The target was the F subunit of a vacuolar H+-transporting two-sector ATPase from Entomospira, or possibly one domain of it: MQYYVIGGEDVVLGFHMAGVAGSAVHDEEEVKESFREALSRSDVSVILIEESMADLIRDDVDNYIFSHEFPLICEIPGTQGRDQSRPSLRDLAVRAMGVKI

The starting binder was a nanobody of 119 residues: QVQLVESGGGLVQAGGSLRLSCAASGSEGIILLMGWYRQAPGKQRELVATISISGRTSYADSVKGRFTISRDNAKNTVYLQMNSLKPEDTAVYYCRHYVARINDPDSYWGQGTQVTVSS

A model of the two together, with the target as the first chain:
């Protein structure tokens, strides 16, 4: 089972430091391409997608979630400095991926 | 390791409301996703609603505007507020938690709670 992350460069870099592969994306077209690529990978069981990127392709994400059980699609927060009530991106990368990071 | 306990099911008349709860106990990592599924007799289990760790929600078309999913991260609990219930909502409702661990890739299911909506 493997994670795959789709997001901005800072998000992807953070997860890459934790050993998680991903694609940095900058606009709607890149998000769609990266999403299709992640879905085509047989080794990916969980897609972590930054919520702002998921919003760019909302219909594609929602249609997939309700028509397929796998891969699991989980929307994650972006790099935000002001909302301390949400898990930080760093905390998510370290804690979710286990101790061997 | 993780045990999920659902509550809040029961018998209700059409147009009524129920609130389901699902609490996790035992050892856990970060819970990436919580969700509710349902299975009516003779039908496949279907996804009803999900809520991500960031609080983003998704709903099946058949329940949009009537059901609300929420989570309490301090209690590792997911809720499903079901309003304007219809007989078609009759099913066993299951909660699911997906826990992010390298050593434990599988999700956890509750045992289910019956919801029966009479006409």
């Amino acid at each position: 089972m493997q994670y795959y992350v789709i997001g901005g460069e800072d998000v992807v870099l953070g997860f890459h430091m934790a050993g998680v592969a991903g694609s940095a994306v900058h606009d709607e077209e890149e998000v769609k391409e990266s999403f299709r690529e992640a879905l085509s990978r047989s080794d990916v069981s969980v897609i972590l997608i930054e919520e702002s990127m998921a919003d760019l392709i909302r219909d594609d994400v929602d249609n997939y979630i309700f028509s397929h059980e796998f891969p699991l699609i989980c929307e994650i927060p972006g790099t935000q400095g002001r909302d301390q009530s949400r898990p930080s991106l760093r905390d998510l990368a370290v804690r979710a991926m286990g101790v061997k990071i | 390791q993780v045990q999920l306990v659902e509550s809040g099911g029961g018998l209700v008349q059409a147009g009524g409301s129920l609130r389901l709860s699902c609490a996790a106990s035992g050892s856990e990592g970060i819970i990436l996703l919580m969700g509710w599924y349902r299975q009516a007799p003779g039908k496949q289990r279907e996804l009803v609603a999900t809520i991500s760790i960031s609080g983003r929600t998704s709903y099946a078309d058949s329940v949009k505007g009537r059901f609300t999913i929420s989570r309490d991260n301090a209690k590792n609990t997911v809720y499903l507020q079901m309003n304007s219930l219809k007989p078609e909502d009759t099913a066993v409702y299951y909660c699911r938690h997906y826990v992010a661990r390298i050593n434990d890739p599988d999700s956890y299911w509750g045992q289910g709670t019956q919801v029966t909506v009479s006409s």

Numbering runs sequentially along each chain, without an antibody scheme. All structures were computed, and every statement about binding comes from prediction rather than measurement.

The site combined strands, helices and loops. The nanobody's CDR1 and CDR3 lay against a hydrophobic stretch including target Leu72, Cys74, Leu92 and Ala96. CDR2 met the acidic target residues Glu51, Asp55 and Glu75, while the framework rested on target Ile65 and Phe66. Each trial altered the working design, the best so far, and was compared with it.

## Trial 1: Leu32 and Tyr59

The binder received glycine in place of Leu32 in CDR1 and threonine in place of Tyr59 in CDR2. The leucine had packed against target Cys74, while the tyrosine only grazed target Phe66. The pair came out behind in the prediction and was dropped. No reliable pose emerged. Losing the leucine's hydrophobic bulk was a plausible cause, but the substitutions were not tested separately.

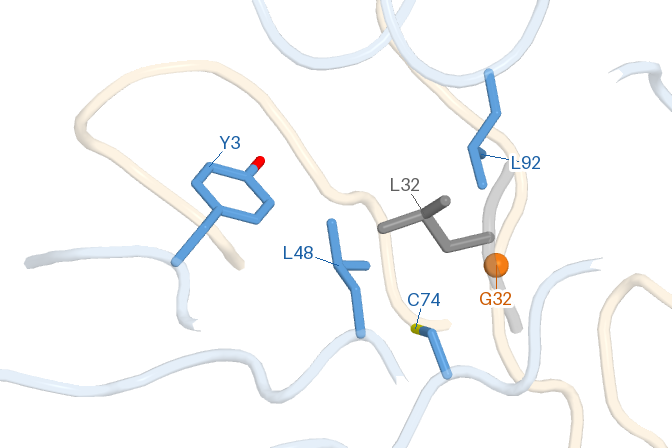
Glycine in place of Leu32 near target Tyr3, Leu48, Cys74 and Leu92, with the old side chain gray, the new residue orange and the target blue. The close-ups each come from a single predicted structure, whose polar contacts are dashed; the text counts only contacts that most of the models share.

## Trial 2: Arg96

Serine went in place of Arg96, a CDR3 residue that formed a salt bridge with target Glu69. Predicted binding was essentially unchanged, and the arginine stayed. Serine made no lasting contact, suggesting that this design depended little on the bridge.

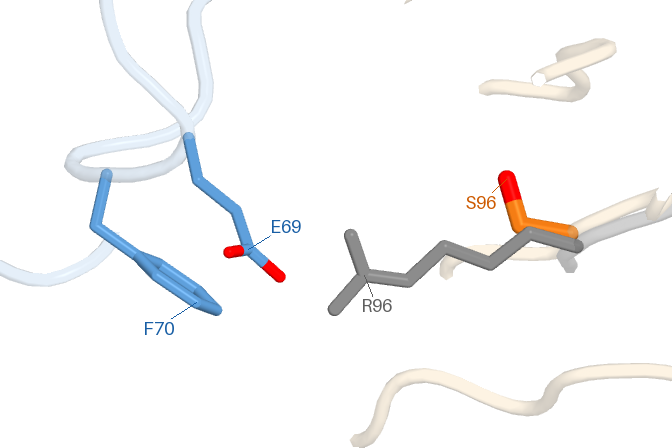
Serine in place of Arg96, with target Glu69 and Phe70.

## Trial 3: Arg56

Tyrosine was tried in place of Arg56 in CDR2. The arginine had formed salt bridges with target Glu51, Asp55 and Glu75, though it also lay near the like-charged target Arg58. The substitution was expected to hurt and was not kept. The pose was too uncertain to read, but a rigid aromatic ring may have fitted poorly among these charged side chains.

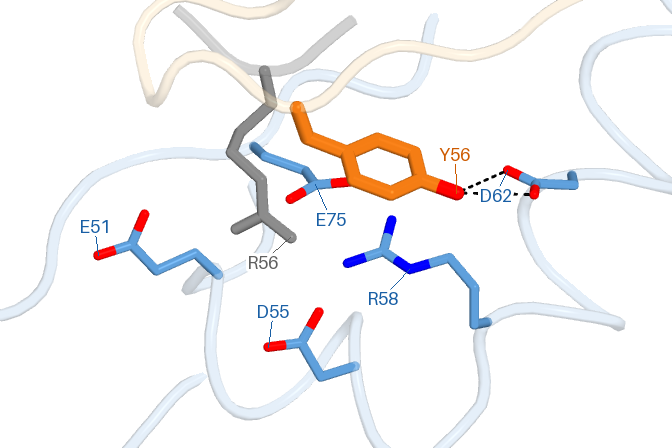
Tyrosine in place of Arg56, among target Glu51, Asp55, Arg58, Asp62 and Glu75.

## Trial 4: Glu28 and Asn103

This trial put isoleucine in place of Glu28 in CDR1 and glycine in place of Asn103 in CDR3. Neither original residue had touched the target consistently. Predicted binding improved, and both substitutions entered the working design.

Ile28 still made no steady contact, and Gly103 brushed target Gln2 and Tyr3. In CDR2, Ile53 gained packing against target Ile76, and Ser54 a backbone-to-backbone hydrogen bond with target Glu75. Glycine may have let CDR3 settle more easily, but neither substitution could be credited alone.

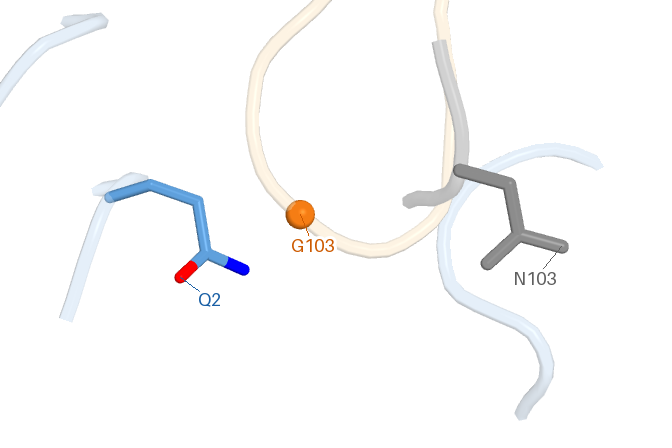
Glycine in place of Asn103 near target Gln2, with the old binder laid onto the new pose.

## Trial 5: Arg96

Serine in place of Arg96 was tested on the updated design, where the arginine still paired with target Glu69. This time it came out behind in the prediction, so arginine remained. Serine again made no stable contact, although binder Ile30 picked up target Pro87. The bridge's value seemed to depend on the rest of the binder, for reasons the contacts did not reveal.

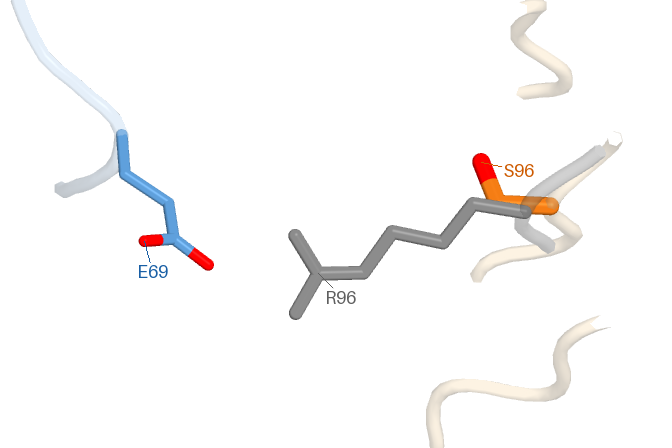
Serine in place of Arg96, with target Glu69.

## Trial 6: Leu32

Arginine was introduced in place of Leu32, the CDR1 residue resting on target Cys74. Predicted binding was greatly reduced, and the variant was discarded. It had no dependable pose. Burying a charge in these hydrophobic surroundings would probably be costly, and a need for a nonpolar side chain here would also fit trial 1.

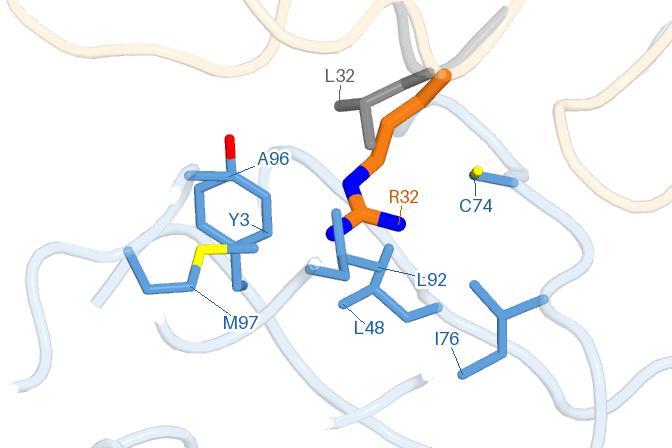
Arginine in place of Leu32, laid onto the earlier design's pose, near target Tyr3, Cys74, Ile76 and Leu92.

## Trial 7: Leu33

The binder took arginine in place of Leu33, which had packed against target Leu72 from CDR1. It came out far ahead in the prediction and became the working design. Arg33 kept that packing and added a hydrogen bond to the backbone of target Ile73. Its aliphatic stem could apparently stand in for leucine while its polar tip reached the strand's backbone.

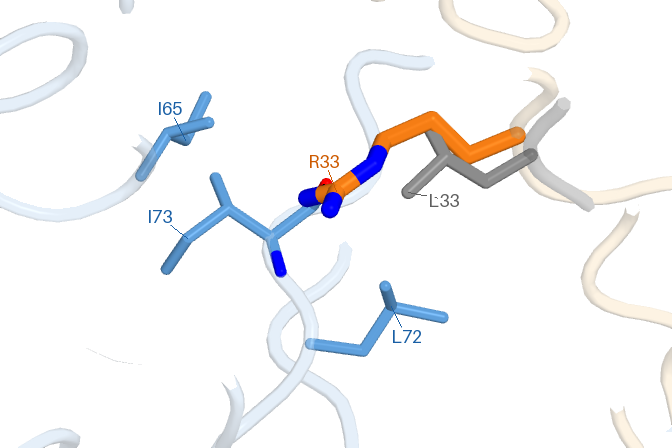
Arginine in place of Leu33, with target Ile65, Leu72 and Ile73.

## Trial 8: Pro105

Valine went in place of Pro105 in CDR3, which by then lay against target Val46 and Leu72. The substitution was expected to help and was carried forward.

Valine kept the same partners. Binder Gly103 gained backbone hydrogen bonds with target Gln2 and Ser45, and binder Leu32 reached target Tyr3, while binder Asp104 lost its bond to that serine. Removing proline's ring probably freed the loop to align with the target while preserving hydrophobic contact.

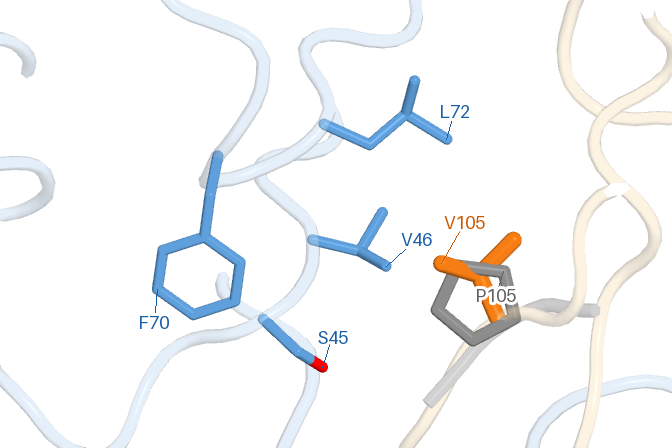
Valine in place of Pro105, with target Ser45, Val46, Phe70 and Leu72.

## Trial 9: Arg56

Glycine was tried in place of Arg56, then salt-bridged to target Glu51 and Asp55 and close to target Arg58. The prediction hardly moved, and arginine was retained.

Glycine only skimmed target Glu51 and Glu75, and binder Ser54 and Ile102 each lost a hydrogen bond. The salt bridges seemed dispensable, perhaps because removing them also relieved repulsion from target Arg58. That pointed to the ring as the trouble in trial 3, although the background had differed.

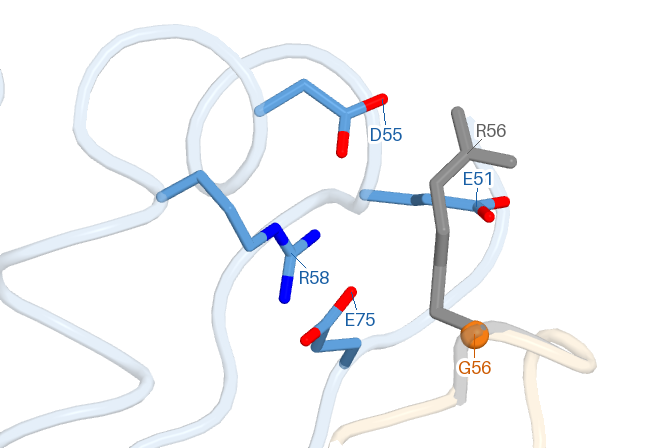
Glycine in place of Arg56, with target Glu51, Asp55, Arg58 and Glu75.

## Trial 10: Arg101

Isoleucine went in place of Arg101, whose backbone hydrogen-bonded to target Tyr3 from CDR3. Predicted binding stayed about level, and the substitution was not adopted. That bond survived, though binder Ile102 lost its backbone bond to target Ala96. A contact made through the main chain presumably left the side chain free to vary.

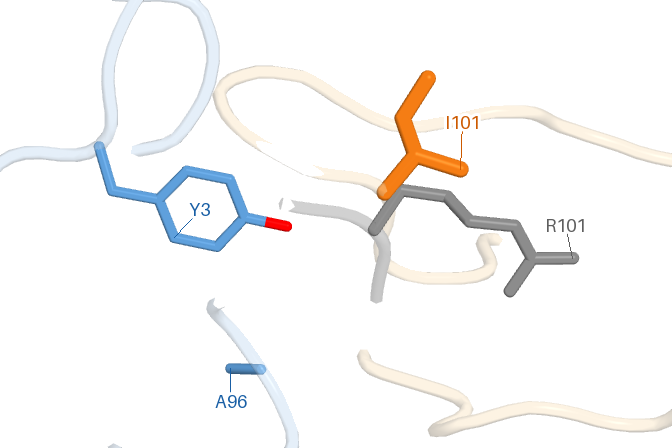
Isoleucine in place of Arg101, with target Tyr3 and Ala96.

## Trial 11: Val105

This trial put threonine in place of Val105, which packed against target Val46 and Leu72. The variant fell far behind in the prediction, and valine stayed. Threonine held target Val46 but lost Leu72, and binder Leu32 and Arg56 lost target Tyr3 and Glu51, respectively. Since threonine nearly matches valine in shape, the likely fault was a hydroxyl on a hydrophobic patch.

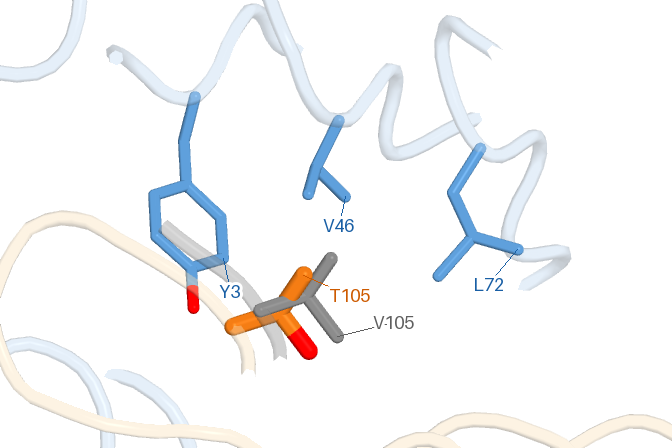
Threonine in place of Val105, with target Tyr3, Val46 and Leu72.

## Trial 12: Gly103 and Asp104

CDR3 received isoleucine in place of Gly103 and asparagine in place of Asp104. The glycine's backbone had bonded to target Gln2 and Ser45, and the aspartate's to target Tyr3. Together they reduced predicted binding, and neither was kept.

Asn104 preserved its bond, but Ile103 merely grazed target Gln2 and Tyr3, and CDR1 lost some packing. A branched side chain may have prevented the conformation glycine allowed, though the asparagine could also have contributed.

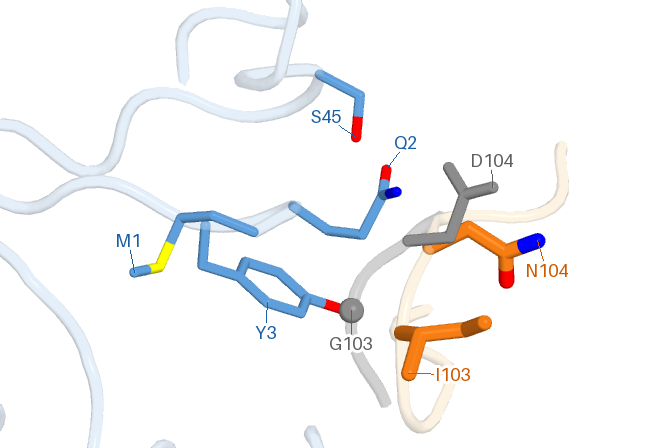
Isoleucine in place of Gly103 and asparagine in place of Asp104, with target Met1, Gln2, Tyr3 and Ser45.

## Trial 13: Tyr98

Serine was tested in place of Tyr98, a CDR3 residue lying against target Leu72. Predicted binding dropped sharply, so tyrosine remained. Serine scarcely reached target Leu72 and Cys74, and the pose shifted. Binder Leu32 and Arg33 both lost target Leu72, and a new salt bridge from binder Arg45 to target Glu69 did not compensate. The ring probably supported the whole hydrophobic cluster.

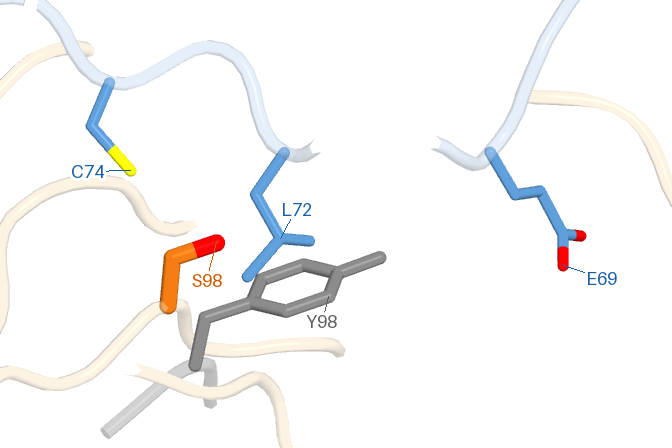
Serine in place of Tyr98, with target Glu69, Leu72 and Cys74.

## Trial 14: Ser52

Glutamate went in place of Ser52 in CDR2, which packed against target Glu75 and hydrogen-bonded to its backbone. The substitution was expected to hurt badly and was rejected. Glutamate kept the packing but lost the bond, and binder Ile30 and Leu32 shed contacts. It probably suffered both from lacking serine's hydroxyl donor and from bringing negative charge beside another glutamate.

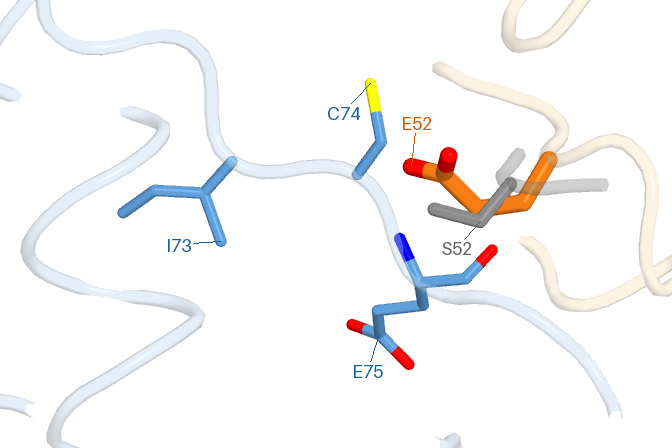
Glutamate in place of Ser52, with target Ile73, Cys74 and Glu75.

## Trial 15: Tyr59

Histidine was tried in place of Tyr59, which only brushed target Phe66. Predicted binding was much the same, and tyrosine stayed. Histidine touched that residue just as lightly, suggesting a peripheral position. Binder Ile102 again lost its bond to target Ala96 without evident cost.

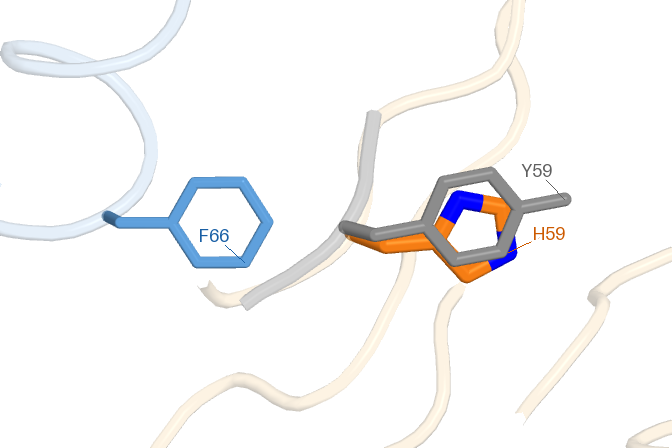
Histidine in place of Tyr59, with target Phe66.

## Trial 16: Tyr59

Aspartate went in place of Tyr59, again at the glancing contact with target Phe66. It came out about even in the prediction and was not adopted. The contact remained marginal. Tolerance of both histidine and aspartate made the loss of Leu32 the likelier explanation for trial 1.

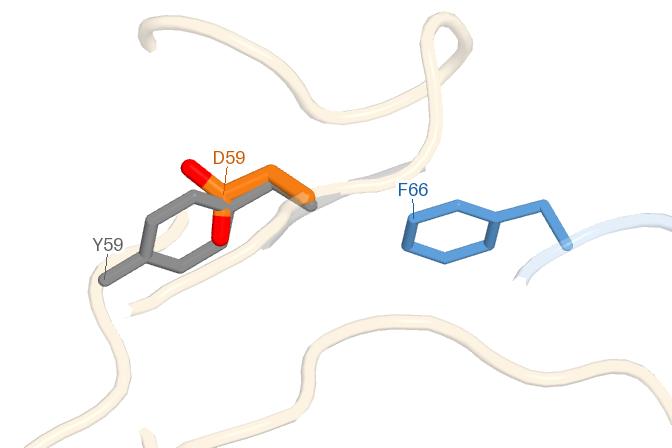
Aspartate in place of Tyr59, with target Phe66.

## Trial 17: Gly55

Asparagine was introduced in place of Gly55, which lightly touched target Arg86 from CDR2. Predicted binding was reduced, and glycine was kept. Asparagine found no steady partner, while binder Leu32 lost target Tyr3 and Leu72, and binder Ile53 lost target Cys74. Local contacts did not explain this, though the loop's shape may have relied on glycine.

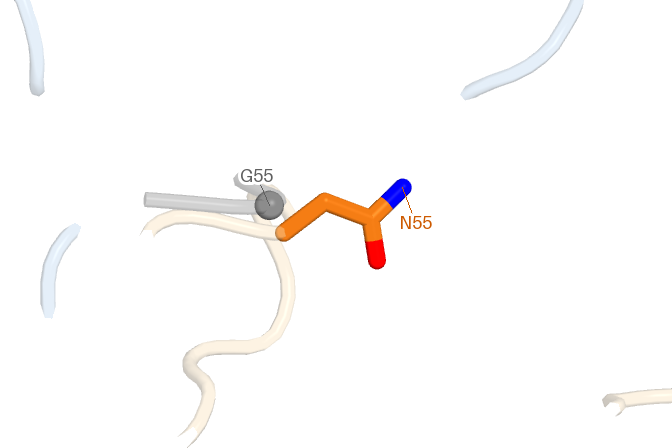
Asparagine in place of Gly55, with no target residue close enough to draw.

## Trial 18: Ser54

Arginine went in place of Ser54 in CDR2. The serine had hydrogen-bonded with target Glu51, Glu75 and Arg86, partly through its backbone, and nestled against target Ile76 and Pro77. The variant came out far behind in the prediction and was set aside. No trustworthy pose was found. Despite the nearby acids, this snug position probably had no room for arginine.

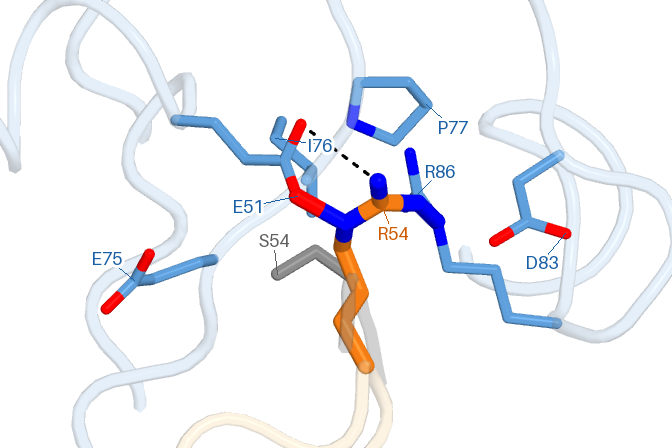
Arginine in place of Ser54, with target Glu51, Glu75, Ile76, Pro77, Asp83 and Arg86.

## The resulting design

The best design overall was the one from trial 8: QVQLVESGGGLVQAGGSLRLSCAASGSIGIILRMGWYRQAPGKQRELVATISISGRTSYADSVKGRFTISRDNAKNTVYLQMNSLKPEDTAVYYCRHYVARIGDVDSYWGQGTQVTVSS

It carried isoleucine in place of Glu28, arginine in place of Leu33, glycine in place of Asn103 and valine in place of Pro105. It came out far ahead of the start in the prediction, with a confidently modelled interface.

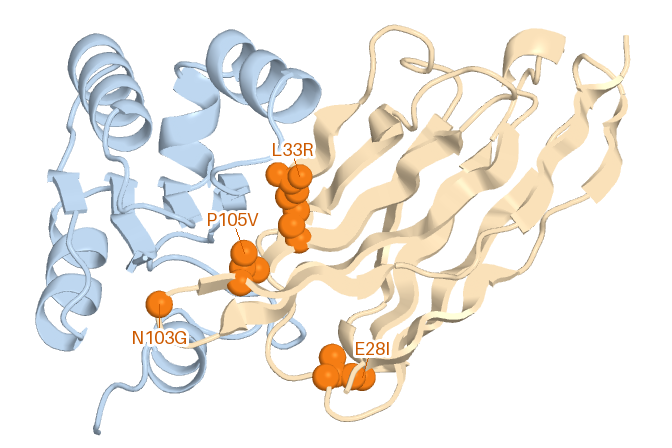
The final complex, with the target pale blue, the binder pale orange and side chains differing from the start as orange spheres.

## What the target wanted

The predictions favored a hydrophobic core around target Val46, Leu72 and Cys74, supplied by the binder's Leu32, aromatic Tyr98 and nonpolar Val105. Beside it, they favored Arg33, long enough to pack and also bond to the target's backbone. In CDR2 they preferred small hydroxyl-bearing residues at 52 and 54, against target Glu75, and glycine at 55. Glycine at 103 appeared to suit backbone pairing with target Gln2, though it was never tested alone.

Salt bridges were less consistent: binder Arg96 was worth keeping, while Arg56 could give way to glycine. Binder positions 59 and 101 tolerated change. Framework contacts with target Ile65 and Phe66 persisted but went untested. On the binder, the predictions argued against charge at 32, a small side chain at 98, a hydroxyl at 105, long charged residues at 52 or 54, and tyrosine at 56.